Side-chain edits in an antibody Fv modelled against a Vitis glutaredoxin domain

The target was a glutaredoxin domain-containing protein from Vitis.

Target sequence (residues cited without a prefix): MKCGITLTLFVLTASLCLPSSAAADHSSSDAAADFVKKTISSHKIAIFSKSYCPYCKRAKAVFKELNQVPYVVELDQREDGWNIQDALSGMVGRRTVPQVFINGKHIGGSDDTVEAYQSGDLAKLLGIAEEDSDDL

Starting Fv (heavy chain H: and light chain L:, each numbered sequentially): VH: EVQLVESGGGLVQPGGSLRLSCAASGYTFSKYSIHWVRQAPGKGLEWIGGIYPGYGLIIFSPKFKGRFTISADTSKNTAYLQMNSLRAEDTAVYYCARMSSDDWNSYWGQGTLVTVSS VL: DIQMTQSPSSLSASVGDRVTITCRASSSKSLTLLHWYQQKPGKAPKLLIYSDSNLASGVPSRFSGSRSGTDFTLTISSLQPEDFATYYCQQEDLLTFLYTFGQGTKVEIK

Predicted structure:
């Protein structure tokens, strides 16, 4: 059943059937999912973040230590931030921030990013690993 | 406009207790941390601890664990510093502050004086 | 637990002088940030530099911050009359969320 805006003056119940406004969640949900996928595929480093979150600040600092500049989506600074976070949670199975992607691969959240940094795996994924000296 | 206002300072005897309040306005309280910093007369700044109300995270300087506790009431946009077993060396001006390192600003209250004296 | 040793504890300088204040961390750690504050008598501290080298809002460009290993430096390129104050560094440990202030540097006229 299409809930369209068939606005004649008599059909002012369009407020009950306004999928094109706030109830455009299917279109907004599809757009948010497309945005997430494009962001992940278009950027070497993508971080979905909230600007005030201490765990997000930590994740960004990891890339600063590696002299890398991530592409950061600050969900709290966007009108569609809720929709993006919702779509992202469907892809990664949790709604927390940050969510970090490198070359399309989901690294995880803040703890996962720090662990990958400390093990040297992050630098390898970024193609910036110095040969960690196995010359013990 | 972001504002932080401390209250609850005053004169207290050694061994006493005091609760300081930090009333916050002009921003979404649950999104930012609030920190307590003190300054004894003629001395430097000393960080006590902070609370991140939206994350349920409370962090203390190791020096202050045990005697001081930090809490917040998000319905009142207010953070608290509970100080117990007060000593003369706790005499200081107590500040609350929003000290986010990613902000181009910090926001501080004007301070509230706590005097611990017999 | 990181200690910040700030030096000097005080200095005397004239208007126009270049002033350098150093904070040294007790150990080398990644995932730390350093901030600089100015405080005048009877007032709350004011942020000058955040995240090692970024100027806070409304802070003149004569202030700069830099980092080299465990050494952090605040520089005032040409001291002005309004710059006579006490300066504090503050380290933020992003792993533990602990903050640590240096003991302060008082900048006095002459």
């Amino acid at each position: 059943m299409k809930c369209g805006i068939t606005l004649t003056l008599f059909v002012l119940t369009a407020s009950l059937c306004l999928p094109s406004s706030a109830a455009a969640d299917h279109s907004s949900s599809d757009a948010a999912a497309d945005f997430v996928k494009k962001t992940i595929s278009s950027h070497k480093i993508a971080i979905f973040s909230k600007s005030y979150c201490p765990y997000c600040k930590r994740a960004k600092a990891v890339f600063k230590e590696l002299n890398q500049v991530p592409y950061v989506v600050e969900l709290d600074q966007r009108e569609d931030g809720w929709n993006i976070q919702d779509a992202l949670s469907g892809m990664v199975g949790r709604r927390t921030v940050p969510q970090v992607f490198i070359n399309g691969k989901h690294i995880g959240g803040s703890d996962d990013t720090v662990e990958a940094y400390q093990s040297g795996d992050l630098a390898k994924l970024l193609g910036i690993a110095e040969e960690d000296s196995d010359d013990l | 406009e972001v504002q932080l206002v401390e209250s609850g300072g005053g004169l207290v005897q050694p061994g006493g207790s005091l609760r300081l309040s930090c009333a916050a306005s002009g921003y979404t309280f649950s999104k930012y941390s609030i920190h307590w910093v003190r300054q004894a007369p003629g001395k430097g700044l000393e960080w006590i601890g902070g609370i991140y109300p939206g994350y349920g995270l409370i962090i203390f300087s190791p020096k202050f664990k045990g005697r001081f506790t930090i809490s917040a009431d998000t319905s009142k946009n207010t953070a608290y510093l509970q100080m117990n077993s007060l000593r003369a060396e706790d005499t200081a001006v107590y500040y609350c502050a929003r000290m986010s390192s990613d902000d181009w600003n910090s926001y501080w209250g004007q301070g509230t004086l706590v005097t611990v004296s017999s | 637990d990181i200690q910040m040793t700030q030096s000097p504890s005080s200095l005397s300088a004239s208007v126009g002088d270049r002033v350098t204040i150093t904070c040294r961390a007790s150990s080398s750690k990644s995932l730390t940030l350093l901030h600089w504050y100015q405080q005048k008598p009877g007032k709350a501290p004011k942020l000058l530099i955040y995240s090692d080298s970024n100027l806070a809002s409304g802070v003149p460009s004569r202030f700069s911050g830099s980092r080299s290993g465990t050494d952090f430096t605040l520089t005032i390129s040409s001291l002005q009359p309004e710059d006579f104050a006490t300066y504090y560094c503050q380290q933020e440990d992003l792993l533990t969320f602990l903050y640590t202030f240096g003991q302060g540097t008082k900048v006095e006229i002459k």

All structures and binding effects described here were computed, and none was measured.

1. The first round applied H:Y55F/L:L31V/L:L94A/L:L95F to the starting design. H:Y55 had rested against Y52, C53 and P54, L:L31 against A61 and V62, L:L94 against K57 and R58, and L:L95 against V114. The last two also made backbone hydrogen bonds to R58. The variant was predicted to bind worse. H:F55 kept its partners and added Y55, but L:V31 and L:A94 only grazed the target, while L:F95 moved to A61, V62 and Y117. Both bonds to R58 disappeared, as did one from H:S101 to K57. The shorter side chains probably reached the target helix poorly.

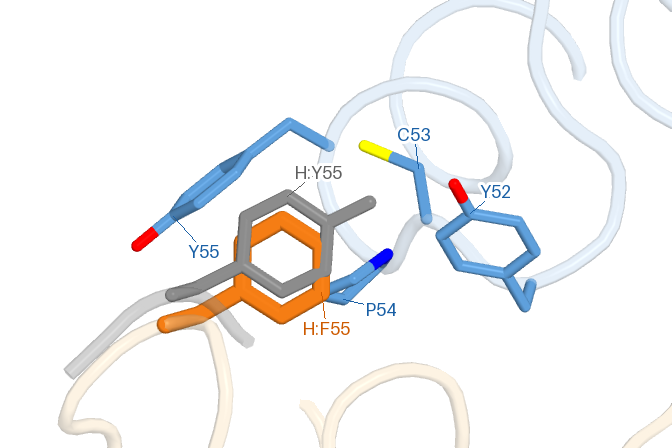
H:Y55F beside target Y52, C53, P54 and Y55, with the old side chain in gray, the new one in orange and target residues in blue. The close-ups each come from a single predicted structure, whose polar contacts are dashed; only those that persist from model to model count as bonds in the text.

2. H:Y52M/L:L31H/L:F97I, also made from the starting design, altered the residues covering P54 (H:Y52), A61 and V62 (L:L31), and P54 and Y55 (L:F97). Predicted binding was greatly reduced, and no reliable pose emerged. Removing both rings from P54 may have mattered, since proline stacks well against aromatic faces, as may placing polar histidine on a nonpolar patch.

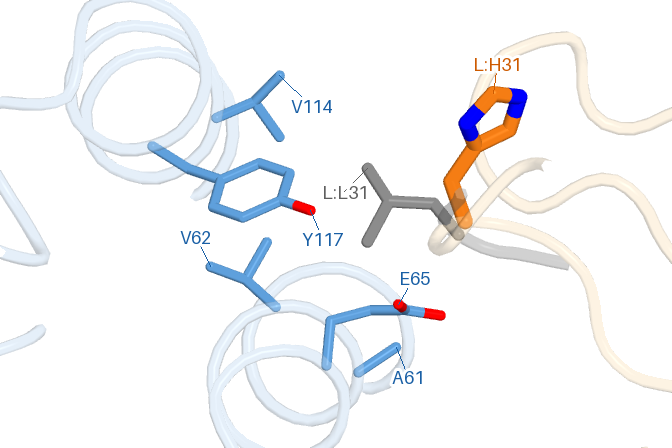
L:L31H overlaid on the earlier pose, near target A61, V62, E65, V114 and Y117.

3. In H:Y32H/H:S33G/L:K29V/L:L31I, only two of the replaced residues had steady partners: H:Y32 touched Y52, and L:L31 touched A61 and V62. This design was predicted to bind better than the start and became the current lead, carrying all four edits forward. L:I31 extended to E65 and Y117, while the other three new residues made no lasting contact. H:L57 settled against P54, and L:L94 gained A61 but lost its bond to R58. Isoleucine's branched shape plausibly fitted the helical surface better, although no edit was tested alone.

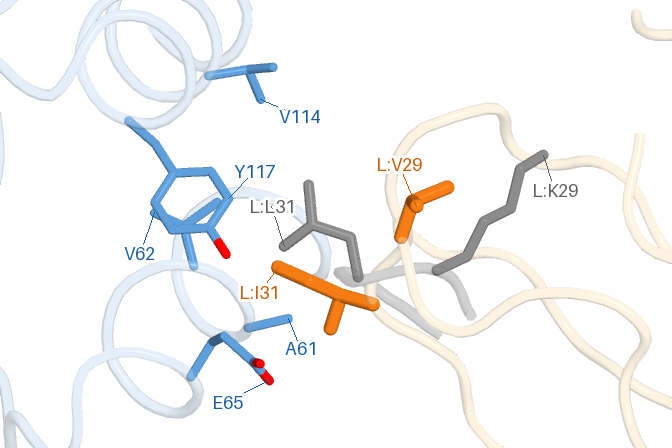
L:L31I/L:K29V with target A61, V62, E65, V114 and Y117.

4. The next round introduced H:L57F/L:L33I/L:L95M/L:F97A. In the current lead, H:L57 lay on P54 and Y55, L:L33 brushed K57, L:L95 held R58 and V114, and L:F97 covered P54, Y55 and R58. The combination was expected to reduce affinity sharply. It could not be placed confidently on the target, perhaps because alanine left a cavity where the L:F97 ring had been.

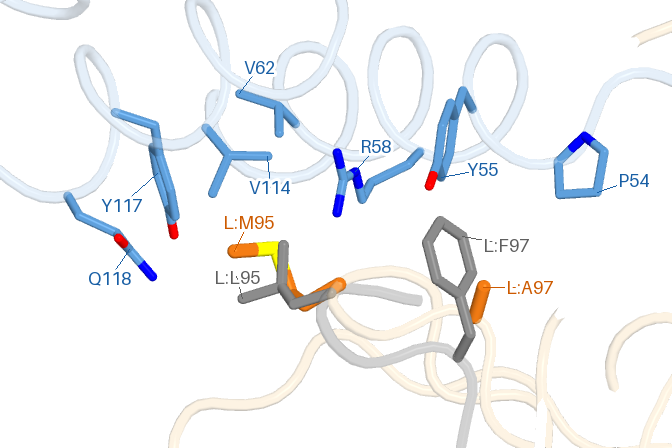
L:L95M/L:F97A with target P54, Y55, R58, V62, V114, Y117 and Q118.

5. H:Y52F/H:D102Q/L:L94G changed a ring on P54, an aspartate with no steady partner, and the leucine against K57 and A61. The result was far inferior by the score. H:F52 stayed on P54, H:Q102 reached S51 and K57, and L:G94 merely skimmed R58. L:L33 met K64, and salt bridges formed from L:D52 to K64 and from L:R67 to E65. These additions apparently could not offset the lost leucine packing or the greater backbone freedom of glycine.

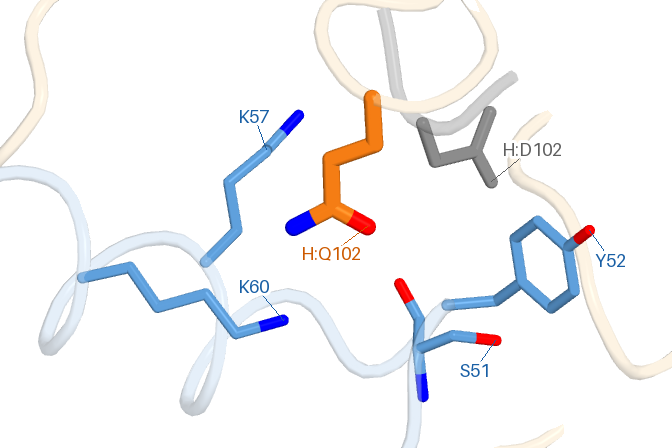
H:D102Q near target S51, Y52, K57 and K60, with the old binder overlaid on the new pose.

6. H:Y55D/H:L57F/L:E92P replaced the tyrosine spanning Y52 through Y55, the leucine on P54 and Y55, and the glutamate paired with K57. The variant was predicted to bind much worse and had no dependable pose. Aspartate would bring charge to a largely nonpolar surface, and proline could not maintain the salt bridge. Either might have contributed.

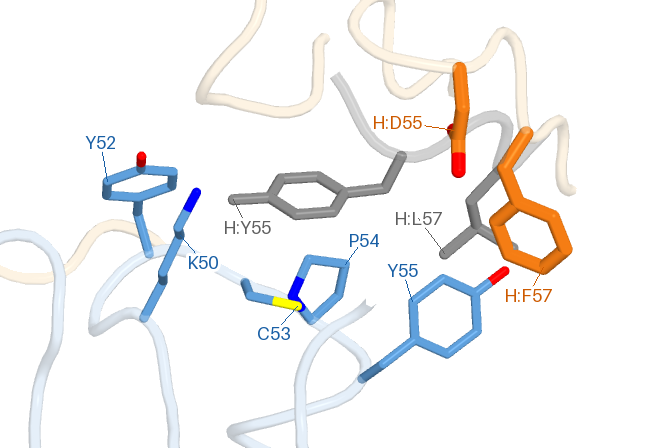
H:Y55D/H:L57F overlaid on the earlier pose, beside target K50, Y52, C53, P54 and Y55.

7. H:L57F/H:S100D/L:L95D/L:F97L involved the two residues sharing P54 and Y55 (H:L57 and L:F97), a serine lightly touching K57, and the leucine on R58 and V114. These edits were expected to hurt substantially, and the binding geometry was left uncertain. Although acidic residues might seem suited to K57 and R58, aspartate would replace leucine's nonpolar contact with V114 poorly. The L:F97 ring was also missing again.

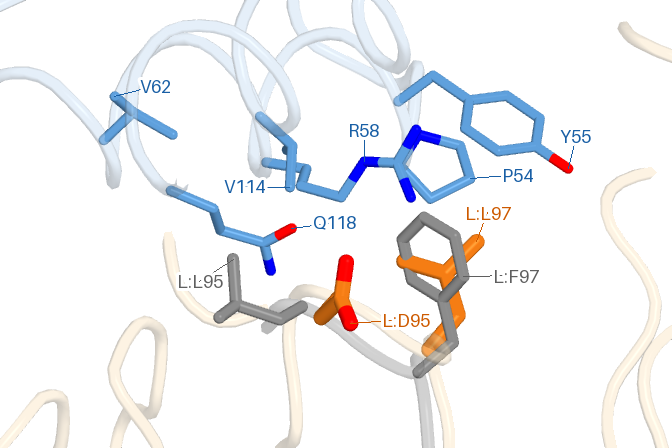
L:L95D/L:F97L with target P54, Y55, R58, V62, V114 and Q118.

8. H:K31N/H:Y55F/L:L94S edited the lysine on Y52, the tyrosine across Y52 through Y55, and the leucine on K57 and A61. Predicted binding was reduced. Both new heavy-chain residues kept their partners, but L:S94 made only glancing contact with R58 and A61. H:L57 lost Y55 and L:L95 lost its bond to R58, while L:L33 and L:D52 engaged K64. As in rounds 1 and 5, a small residue at L:94 seemed unable to fill leucine's place.

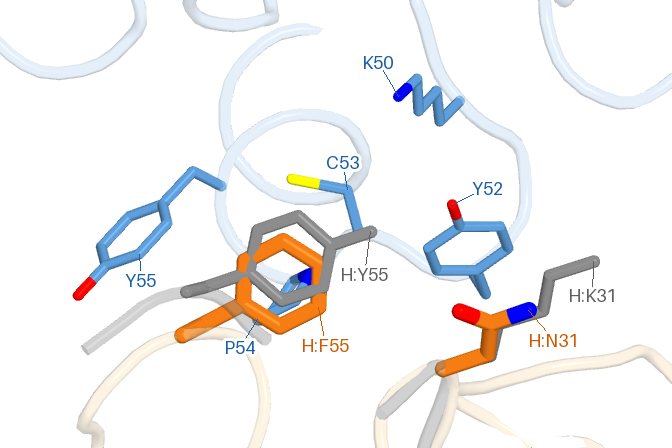
H:Y55F/H:K31N with target K50, Y52, C53, P54 and Y55.

9. L:L33D/L:L95R/L:F97Y was confined to the light chain, where L:L33 grazed K57, L:L95 held R58 and V114, and L:F97 covered P54, Y55 and R58. The design was predicted to bind far worse. L:D33 formed a salt bridge with K64, and L:Y97 retained its packing and hydrogen-bonded to R58. L:R95, however, lost V114 and the backbone bond. That loss, perhaps with repulsion from R58, probably outweighed the polar gains.

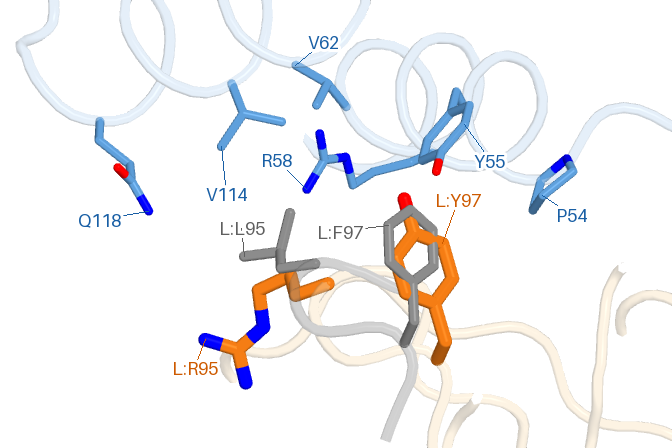
L:F97Y/L:L95R with target P54, Y55, R58, V62, V114 and Q118.

10. H:K31L/H:Y52F/H:S101Y changed the residues lying on Y52 and P54 and the serine hydrogen-bonded to K57. The variant was inferior to the current lead by the score. H:L31 and H:F52 preserved their contacts, whereas H:Y101 scarcely reached K57. The lost hydrogen bond was the likeliest cost, as tyrosine holds its hydroxyl much farther from the backbone than serine does.

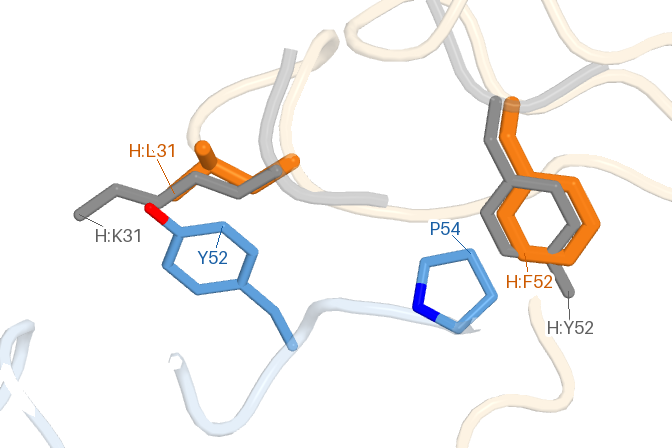
H:K31L/H:Y52F with target Y52 and P54.

11. H:K31Q/H:Y55G/H:L57V/L:F97R altered one residue on Y52 and three that shared P54 and Y55. It was expected to reduce affinity greatly, and no trustworthy complex was obtained. Glycine and valine presumably stripped away nonpolar cover, while arginine would have put a positive charge near R58.

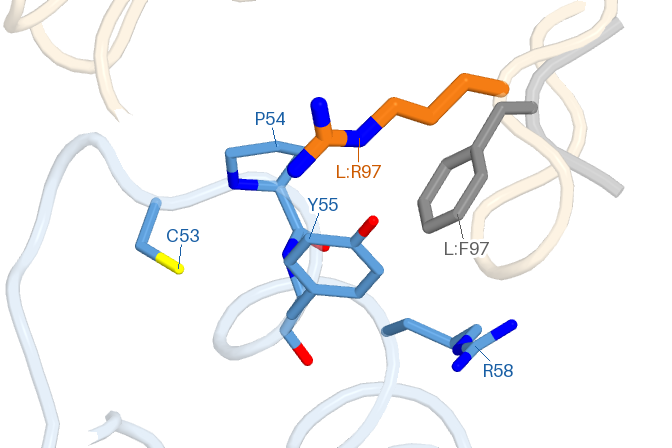
L:F97R overlaid on the earlier pose, near target C53, P54, Y55 and R58.

12. H:G33A/H:W104Y/H:S106D concerned three residues with no steady hold on the target. The edits were expected to hurt. None of the replacements gained a partner, and H:L57 lost contact with Y55. The contacts offered little explanation, though an indirect effect on loop shape was possible.

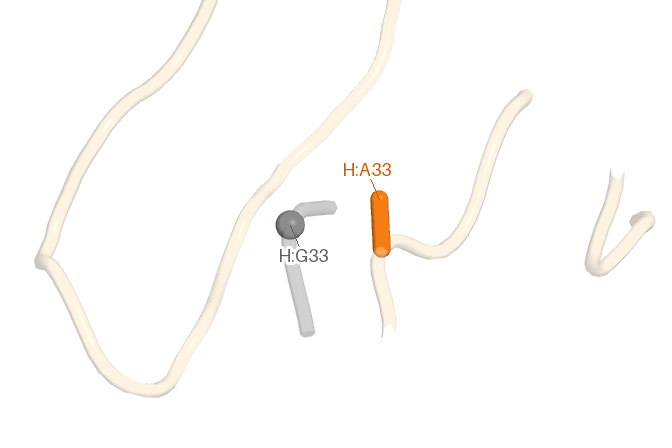
H:G33A, with no target residue close enough to be drawn.

13. H:K31Y/H:Y52F/H:S100K replaced the lysine on Y52, the tyrosine on P54 and the serine brushing K57. Predicted binding was improved, and this design became the current lead with all three edits retained. Each new residue kept its predecessor's partner, with H:K100 still only grazing K57. In this model H:D103 hydrogen-bonded to Q77, and H:W104 bonded to S51 and lay against Y52. A ring at H:31 may have suited Y52 better than lysine, asparagine or leucine had. H:Y52F had also appeared in two inferior variants, so its own contribution remained unclear.

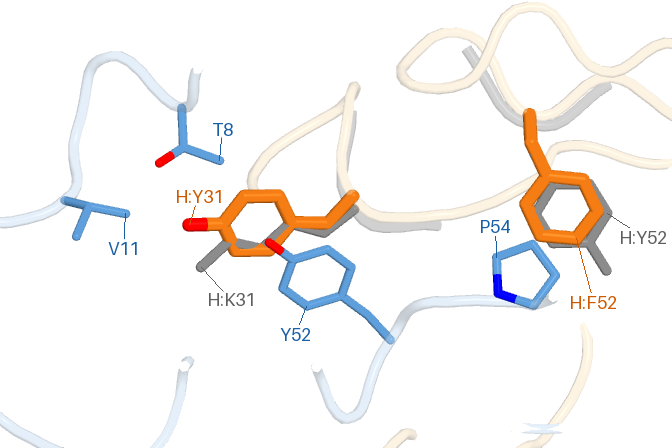
H:K31Y/H:Y52F with target T8, V11, Y52 and P54, the old binder overlaid on the new pose.

14. H:L57Q/L:I31G/L:L33K/L:L94S was made from this new lead. H:L57 lightly touched P54 and Y55, L:L33 brushed K57, L:I31 spanned A61, V62, E65 and Y117, and L:L94 lay on K57 and A61. The variant was predicted to bind much worse, with no well-defined pose. Losing both aliphatic side chains around A61 probably undermined the light chain's hold.

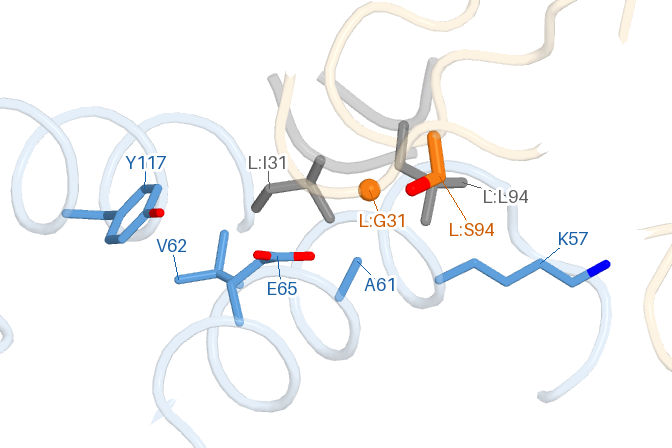
L:I31G/L:L94S with target K57, A61, V62, E65 and Y117.

15. H:Y31V/H:Y55L/H:D103Y exchanged the ring on Y52, the ring across Y52 through Y55, and the aspartate bonded to Q77. Predicted binding was strongly reduced. H:V31 still touched Y52, but H:L55 retained only P54 and H:Y103 had no stable partner. The smaller aliphatic residues likely covered less surface, and the missing hydrogen bond may have added to the cost.

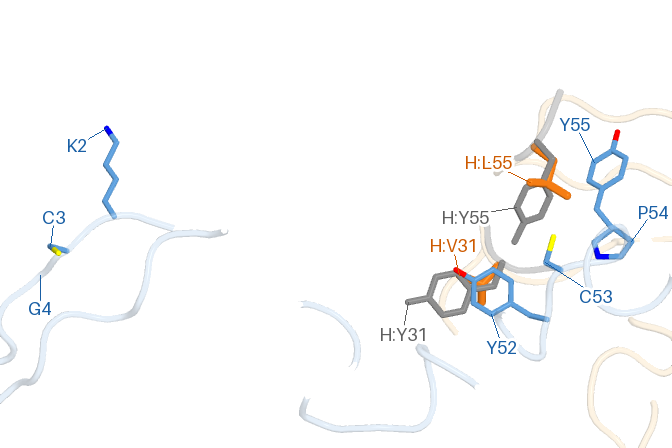
H:Y55L/H:Y31V with target K2, C3, G4, Y52, C53, P54 and Y55.

16. H:Y31I/H:Y55M/H:L57M/H:K100Q replaced the same two rings, along with the residues lightly touching P54 and Y55 (H:L57) and K57 (H:K100). The design was markedly inferior by the score, and its pose shifted. H:I31 stayed on Y52, H:M55 kept only Y52 and C53, H:M57 pressed on P54 and Y55, and H:Q100 grazed K57. Hydrophobicity alone seemed a poor substitute for the flat aromatic faces.

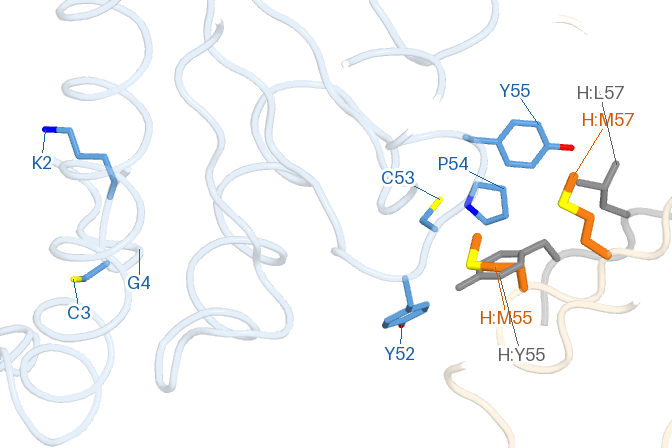
H:Y55M/H:L57M with target K2, C3, G4, Y52, C53, P54 and Y55.

The best design overall came from round 13 and carried H:K31Y/H:Y32H/H:S33G/H:Y52F/H:S100K/L:K29V/L:L31I. It was predicted to bind far better than the start, and its interface was modelled with confidence.

Final sequence: VH: EVQLVESGGGLVQPGGSLRLSCAASGYTFSYHGIHWVRQAPGKGLEWIGGIFPGYGLIIFSPKFKGRFTISADTSKNTAYLQMNSLRAEDTAVYYCARMKSDDWNSYWGQGTLVTVSS VL: DIQMTQSPSSLSASVGDRVTITCRASSSVSITLLHWYQQKPGKAPKLLIYSDSNLASGVPSRFSGSRSGTDFTLTISSLQPEDFATYYCQQEDLLTFLYTFGQGTKVEIK

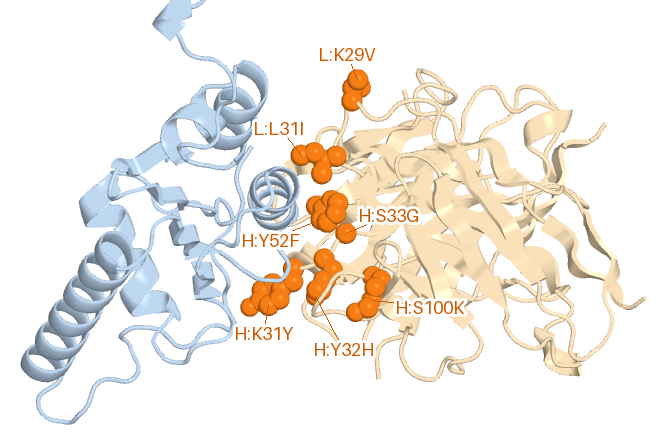
The final complex, with the target in pale blue, the binder in pale orange and side chains that differ from the start as orange spheres.

Because edits always came in groups, the preferences at single positions remained inferences. Around target Y52 through Y55, where a loop enters a helix, the predictions favored aromatic cover: tyrosine at H:31 and H:55, and phenylalanine at H:52 and L:97. Farther along that helix and on neighboring V114 and Y117, they favored sizeable aliphatic side chains: isoleucine at L:31 and leucine at L:94 and L:95, with the L:95 backbone bonded to R58. The best model's other polar anchors were L:E92 with K57, H:D103 with Q77 and H:W104 with S51.

The predictions disfavored variants that shrank L:31 or L:94, removed the ring from H:55 or L:97, or put charge at H:55, L:95 or L:97. Even conservative swaps at H:55 and L:97, and every replacement of H:L57, appeared only in inferior designs. New salt bridges to K64 or E65 never rescued a variant that had lost central packing, so the predictions favored preserving that packing ahead of adding peripheral charge pairs.